The nanobody covers a surface built mostly of β-strands, edged by loops and a helix, on a surface-adhesin E family protein from the Burkholderia cepacia complex. This face combines hydrophobic patches, an acidic spot and exposed backbone. All structures and binding effects described here are computed, not measured in the laboratory.

Target: MKRIFLALSLACIVNTALASNWTPIGQSKFERVEVERNSMRRDGTHVQVWVREVFVSPRNGPAGKPFDTLMYRQSIDCMHGTTTVSTMTWNLNGNVVESRAQSDSFDIVPDSVSEFVEQAICPTK

Starting nanobody, our first template: QVQLVESGGGSVQAGGSLRLSCAASGVVPSIYEMGWFRQAPGKQREFVAAIKVQLGIPYYADSVKGRFTITRDNAKNTMYLQMDSLKPEDTAVYYCNAQLVKKYGEGPDYWGQGTQVTVSS

Modelled complex:
Amino acid sequence: MKRIFLALSLACIVNTALASNWTPIGQSKFERVEVERNSMRRDGTHVQVWVREVFVSPRNGPAGKPFDTLMYRQSIDCMHGTTTVSTMTWNLNGNVVESRAQSDSFDIVPDSVSEFVEQAICPTK
Amino acid sequence: QVQLVESGGGSVQAGGSLRLSCAASGVVPSIYEMGWFRQAPGKQREFVAAIKVQLGIPYYADSVKGRFTITRDNAKNTMYLQMDSLKPEDTAVYYCNAQLVKKYGEGPDYWGQGTQVTVSS
């Protein structure tokens, strides 16, 4: 039998096993914040990760639609302590109900959620 | 320690407008979200609107969406609630709230003293 078929089967199995690993990094009375550790992507001193905020009760987003989860792509410059938040989705019951592009950069404030993300994904010194 | 001071409450006729302010002081840089709750006589305190401090993302209760607008001036650590098309049902004491997120345990929240809003027919 030809050896070509064995290589294809192995590649498919590996990719599905790493789809999701949401790890808590902080909480308040009204929400928890988690990072998706399998979504980390390193590019020089920058590390990108998916972050989600899960609300205790649904809220209305900017377009007036109910959502229970806010998700966004966060990039941390691990060398300079700055961060950028991009692609943002409002989700209800696992479905996207609104999305926006965003590209704001800001300094990571001590004891902030962005610092908790930095601590979770940046190498220790 | 966060201190919150509300202002801008008052009386107005239905269809009118008011603008509430909430100034935050103390250890302000760690505030994750600021918002407004309200309590009418004989009712439970209810969520009105909130804004993510760093991201600037607003959230609204069904009862106020399209009429109220929440904004924040990060340089002044001040949050504003523009209330348009006011109804008698909006009559309540409005409380400013600030929420922190903690890595371990539940982050605390802080409350202002409240400001009265009265909307007459």
């Amino acid at each position: 039998m030809k050896r070509i078929f064995l290589a294809l089967s192995l590649a498919c199995i590996v990719n599905t096993a790493l789809a999701s690993n949401w790890t808590p990094i902080g909480q308040s009375k009204f929400e928890r914040v988690e990072v998706e550790r399998n979504s980390m992507r390193r590019d020089g001193t920058h590390v990108q990760v998916w972050v989600r905020e899960v609300f205790v009760s649904p809220r209305n987003g900017p377009a007036g639609k109910p959502f229970d989860t806010l998700m966004y792509r966060q990039s941390i410059d691990c060398m300079h302590g700055t961060t950028t938040v991009s692609t943002m989705t409002w989700n209800l019951n696992g479905n996207v109900v609104e999305s926006r592009a965003q590209s704001d950069s800001f300094d990571i404030v001590p004891d902030s959620v962005s610092e908790f993300v930095e601590q979770a994904i940046c190498p220790t010194k | 320690q966060v201190q919150l001071v509300e202002s801008g409450g008052g009386s107005v006729q239905a269809g009118g407008s008011l603008r509430l302010s909430c100034a935050a002081s103390g250890v302000v840089p760690s505030i994750y979200e600021m918002g407004w709750f309200r309590q009418a006589p004989g009712k439970q305190r209810e969520f009105v609107a909130a804004i993510k401090v760093q991201l600037g993302i607003p959230y609204y209760a069904d009862s106020v969406k399209g009429r109220f607008t929440i904004t924040r001036d990060n340089a002044k650590n001040t949050m504003y609630l523009q209330m348009d098309s006011l109804k008698p049902e909006d009559t309540a004491v409005y409380y400013c709230n600030a929420q922190l997120v903690k890595k371990y345990g539940e982050g605390p929240d802080y409350w202002g003293q409240g400001t009265q809003v009265t909307v007459s027919s």

In CDR2, Lys52 pairs with target Glu31 and Glu53, while Leu55, Ile57 and Tyr59 cover largely hydrophobic ground. CDR3 runs along the target strand around Gln27.

The first mutant, Tyr59→Lys/Leu100→Ala/Gly105→Phe, is predicted to be very damaging. Tyr59 normally rests against target Arg59 and Phe67, whereas the two CDR3 residues only graze the target. Lysine would put a positive charge beside that arginine, but without a reliable pose, repulsion is only an inference.

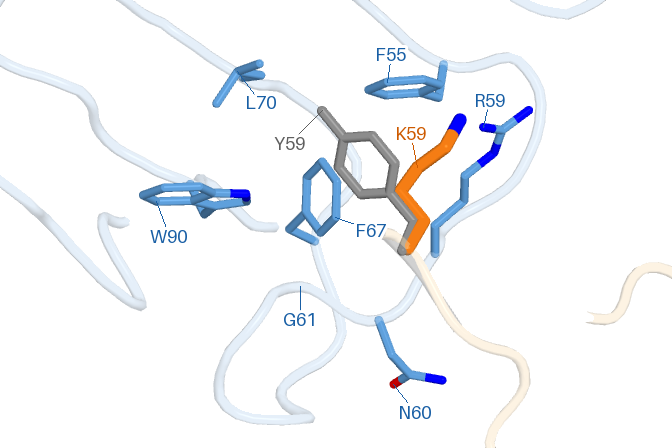
Tyr59→Lys overlaid on the template pose near target Arg59 and Phe67, with the old side chain gray, the new one orange and target residues blue. Here and below, any dashes link polar atoms that lie close in one sampled model; the text follows the consensus of the predictions, so the two can differ.

Lys52→Thr/Leu100→Phe/Val101→Asp is predicted to impair binding. Thr52 loses the salt bridges, and Phe100 finds no lasting contact. Position 101 in CDR3 leaves target Gly26, Gln27, Val113 and Phe116 for Phe30 as the nanobody shifts. Both the lost charge pairing and a carboxylate unsuited to valine's greasy niche could contribute.

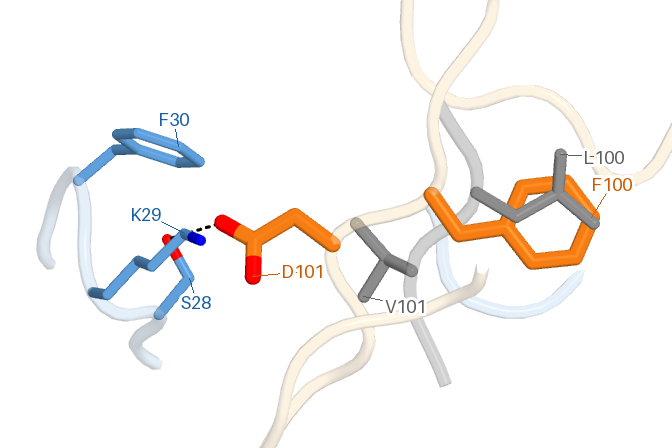
Val101→Asp/Leu100→Phe near target Ser28, Lys29 and Phe30, with the template overlaid on the new pose.

Ser30→Asp/Tyr32→Asp/Lys103→Leu is predicted to be harmful. In CDR1, position 30 loses target Asp111, perhaps through repulsion, and position 32 loses target Glu31, Glu53 and Val113. In CDR3, Leu103 gives up a hydrogen bond to target Gln119 and spreads over the patch around Phe116, a residue that binder Val101 no longer reaches.

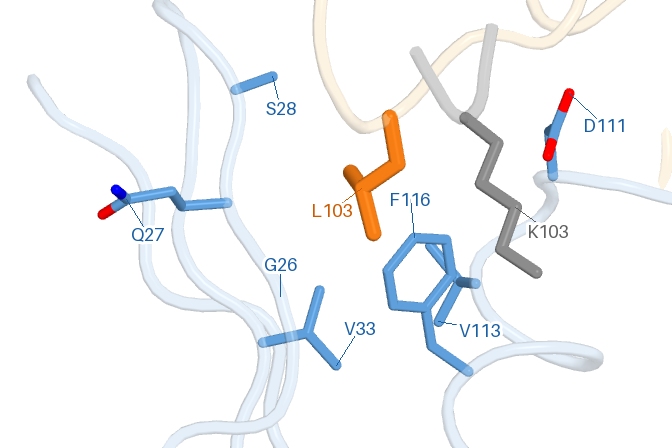
Lys103→Leu near target Val33, Val113 and Phe116, with the template overlaid on the new pose.

Gln54→Met/Val101→Asp/Glu106→Tyr is predicted to destabilize the complex severely. In the template, Gln54 of CDR2 lies against target Phe106, and Glu106 of CDR3 against target Ser28 and Lys29. The mutant cannot be placed with confidence, though charge at position 101 is again a suspect.

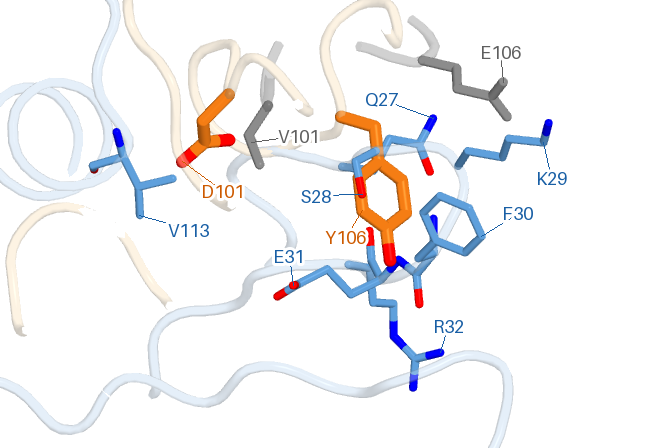
Val101→Asp/Glu106→Tyr overlaid on the template pose near target Gln27, Lys29 and Val113.

Pro29→Ser/Lys103→Pro is predicted to improve binding and becomes the template. Position 29 in CDR1 only brushes target Val109, before and after. Pro103 stays on target Phe116 but loses the bond to Gln119. Elsewhere, binder Tyr59 gains target Phe55 and framework Lys65 bonds to target Asn60, while binder Glu33 loses its salt bridge to target Arg59. Proline may steady CDR3, but neither replacement is tested alone.

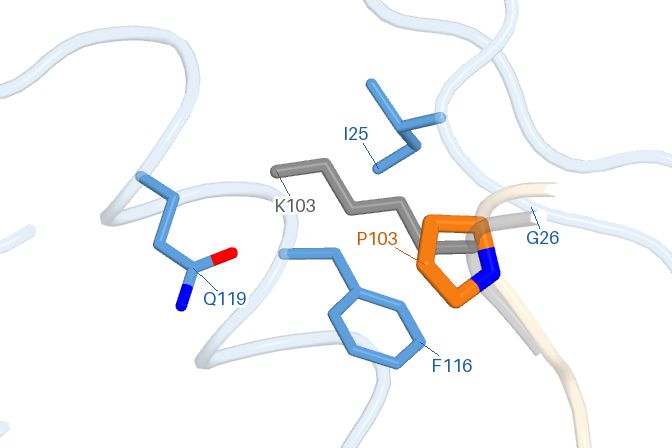
Lys103→Pro beside target Phe116 and Gln119.

On this template, Tyr59→Arg/Gly105→Ile is predicted to be very harmful. No dependable pose emerges. The aromatic ring that lay on target Phe55, Arg59 and Phe67 again gives way to a cation. However, Gly105 again acquires a bulky side chain too, so loop strain is another possible cause.

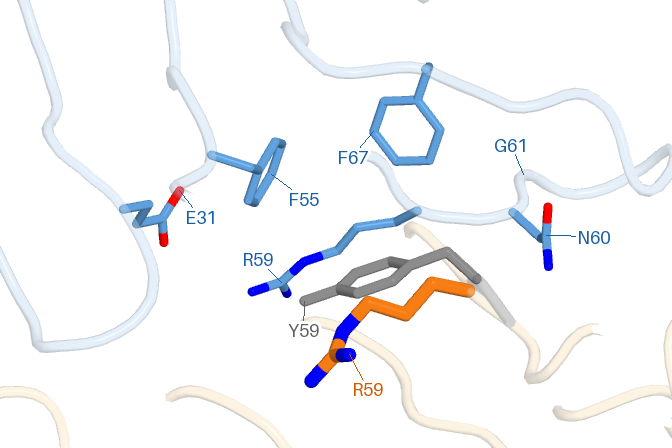
Binder Tyr59→Arg among target Phe55, Arg59 and Phe67.

Val101→Leu/Gly107→Tyr is predicted to destabilize the complex. Leu101 keeps valine's partners and adds target Val33. Tyr107 lies along target Gln27, Ser28 and Lys29 and still hydrogen-bonds to Gln27, but glycine's backbone-to-backbone bond is gone, as is the packing of binder Glu106. The added contacts may not repay this disturbance to CDR3.

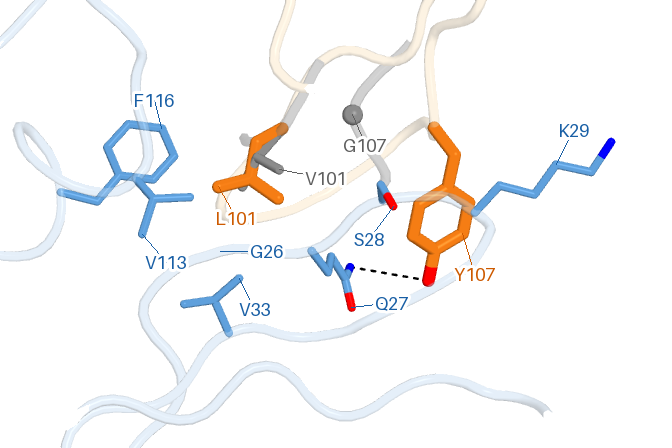
Val101→Leu/Gly107→Tyr with target Gln27, Ser28, Lys29 and Val33.

Lys52→Pro/Gln99→Met/Asp109→Phe is predicted to impair binding greatly. It removes the salt bridges from Lys52 to the target glutamates and from Asp109 in CDR3 to target Lys29, and alters Gln99, which meets target Ser28 and Phe30. Lost charge pairing is a plausible cause, though there is no trustworthy pose to inspect.

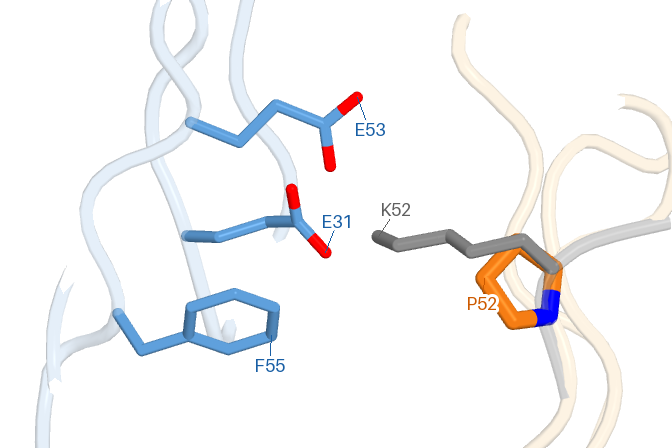
Lys52→Pro overlaid on the template pose near target Glu31, Glu53 and Phe55.

Gln54→Arg/Leu100→Phe/Glu106→Val is predicted to be advantageous, and all three replacements carry forward. Arg54 keeps target Phe106 and adds a hydrogen bond to the backbone of target Asp107. Val106 reaches target Gln27 as well as Ser28 and Lys29, while Phe100 remains peripheral. Binder Tyr32 also gains a bond to target Glu31, so the benefit may have several sources.

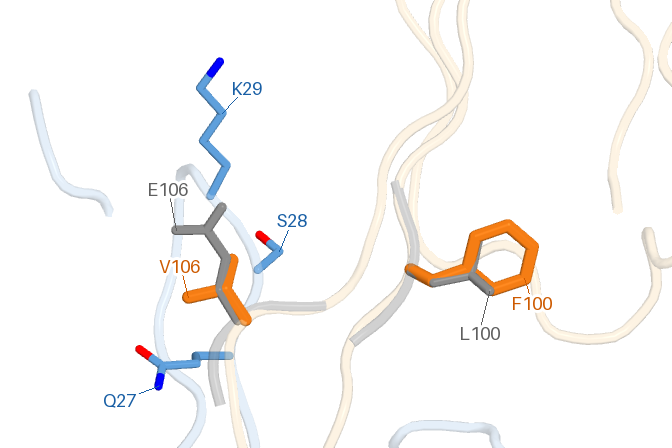
Glu106→Val/Leu100→Phe beside target Gln27, Ser28 and Lys29.

Pro103→Ser/Gly107→Ser is predicted to be highly damaging. Ser103 still touches target Phe116. Ser107 bonds to the backbone of target Gln27, but the main-chain pairing is lost, and binder Val106 comes off the strand. The resemblance to the Tyr107 mutant suggests that glycine lets this loop seat properly, although losing proline may also matter.

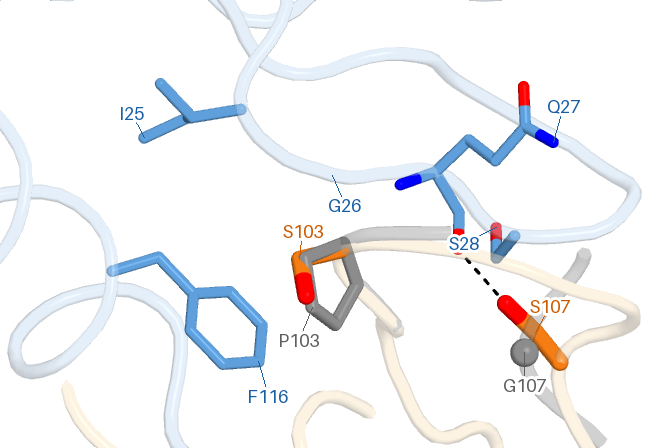
Pro103→Ser/Gly107→Ser with target Gln27, Ser28 and Phe116.

With Arg54→Ser/Leu55→Phe/Val101→Pro, the complex is predicted to be strongly destabilized. Its geometry is uncertain, so the explanations are tentative. Phenylalanine may crowd Leu55's site on target Tyr72, Val85 and Met88, serine lacks arginine's reach, and proline could distort CDR3 next to the backbone bond between binder Lys102 and target Gln27.

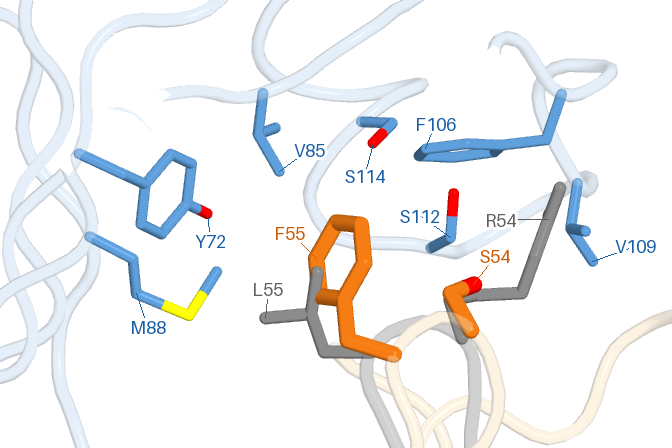
Leu55→Phe/Arg54→Ser near target Tyr72, Val85, Met88 and Phe106.

Tyr32→Lys/Lys52→Phe/Leu55→Ala is predicted to be severely harmful. The replacements remove both side chains that bond to target Glu31 and Glu53 and shorten a hydrophobic anchor. No convincing pose remains, and the new lysine at 32 apparently cannot make up for these losses.

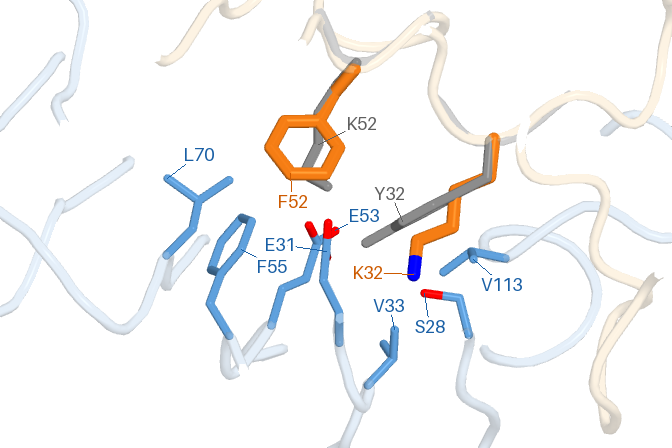
Tyr32→Lys/Lys52→Phe overlaid on the template pose near target Glu31 and Glu53.

Ser29→Gly/Ser30→Glu/Lys102→Asp is predicted to impair binding sharply. Ser30 sits against target Asp111, where glutamate could be repelled. Lys102 holds target Gln27 through its backbone, so its contacts do not explain a side-chain preference, and the mutant's own placement is unresolved.

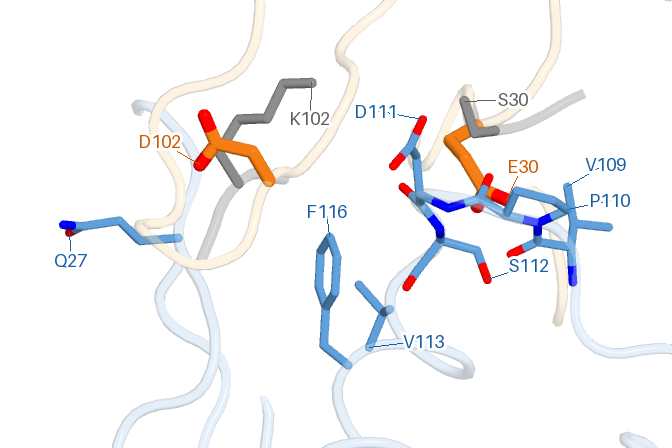
Ser30→Glu/Lys102→Asp overlaid on the template pose near target Asp111 and Gln27.

Tyr32→Asp/Ile57→Val/Gln99→Ala is predicted to be helpful and becomes the template. Val57 keeps target Met88 and Trp90 and adds Leu70, Ala99 stays on target Phe30, and binder Val101 gains target Val33. Asp32, however, trades hydrogen bonds for a like charge near target Glu31 and Glu53, which hardly explains a gain. Smaller side chains may allow closer seating, with the aspartate perhaps just a passenger.

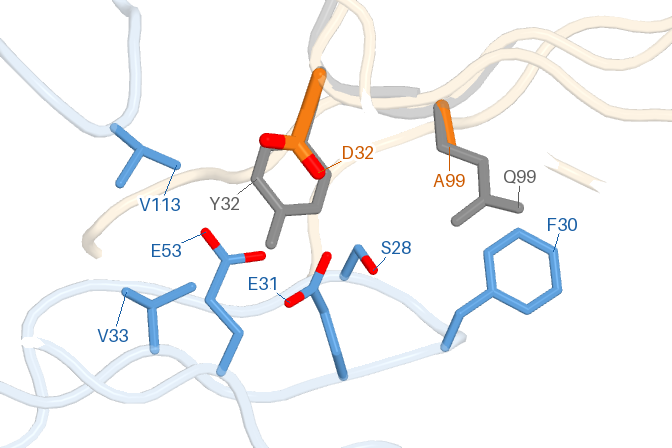
Tyr32→Asp/Gln99→Ala near target Phe30, Glu31 and Glu53.

Arg54→Met/Gly105→Thr/Val106→Glu is predicted to be tolerated, with essentially no change, so the template stays. Met54 keeps target Phe106 and adds Val109 but forfeits arginine's hydrogen bond, which in this template goes to target Ser114. Thr105 only skims target Gln27, and Glu106 loses contact with it. Small gains and losses may cancel.

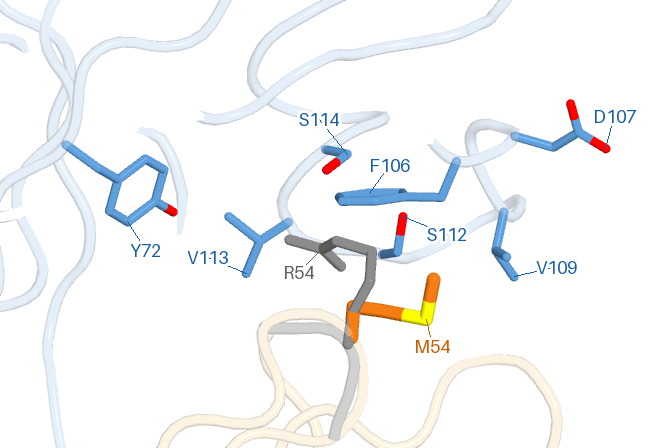
Arg54→Met among target Phe106, Val109 and Ser114.

The best design is therefore Pro29→Ser/Tyr32→Asp/Gln54→Arg/Ile57→Val/Gln99→Ala/Leu100→Phe/Lys103→Pro/Glu106→Val, which is predicted to improve binding greatly over the starting nanobody.

Final sequence: QVQLVESGGGSVQAGGSLRLSCAASGVVSSIDEMGWFRQAPGKQREFVAAIKVRLGVPYYADSVKGRFTITRDNAKNTMYLQMDSLKPEDTAVYYCNAAFVKPYGVGPDYWGQGTQVTVSS

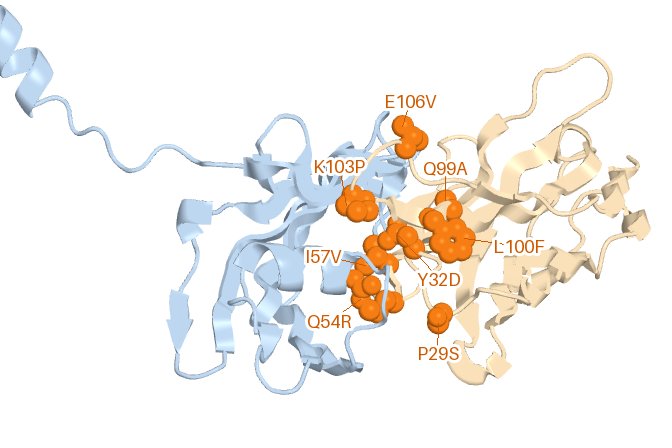
The whole final complex, with the target pale blue, the binder pale orange and side chains that differ from the start as orange spheres.

Because replacements always come in groups, the preferences of individual positions are inferred. In CDR2, the predictions favor lysine at 52 against target Glu31 and Glu53, aliphatic residues at 55 and 57 on the patch around target Met88, and tyrosine at 59 against target Phe55, Arg59 and Phe67. Framework Tyr60, Asp62 and Lys65, never varied, hold target Asn60. In CDR3, they favor valine at 101 and proline at 103 beside target Phe116, backbone bonds from Lys102 and Gly107 to target Gln27, and aspartate at 109 opposite target Lys29. Binder positions 32, 54, 105 and 106 accept more than one kind of side chain. The changes to avoid, on these predictions, are acids at 30 or 101, a cation at 59, loss of Lys52 and replacement of Gly107.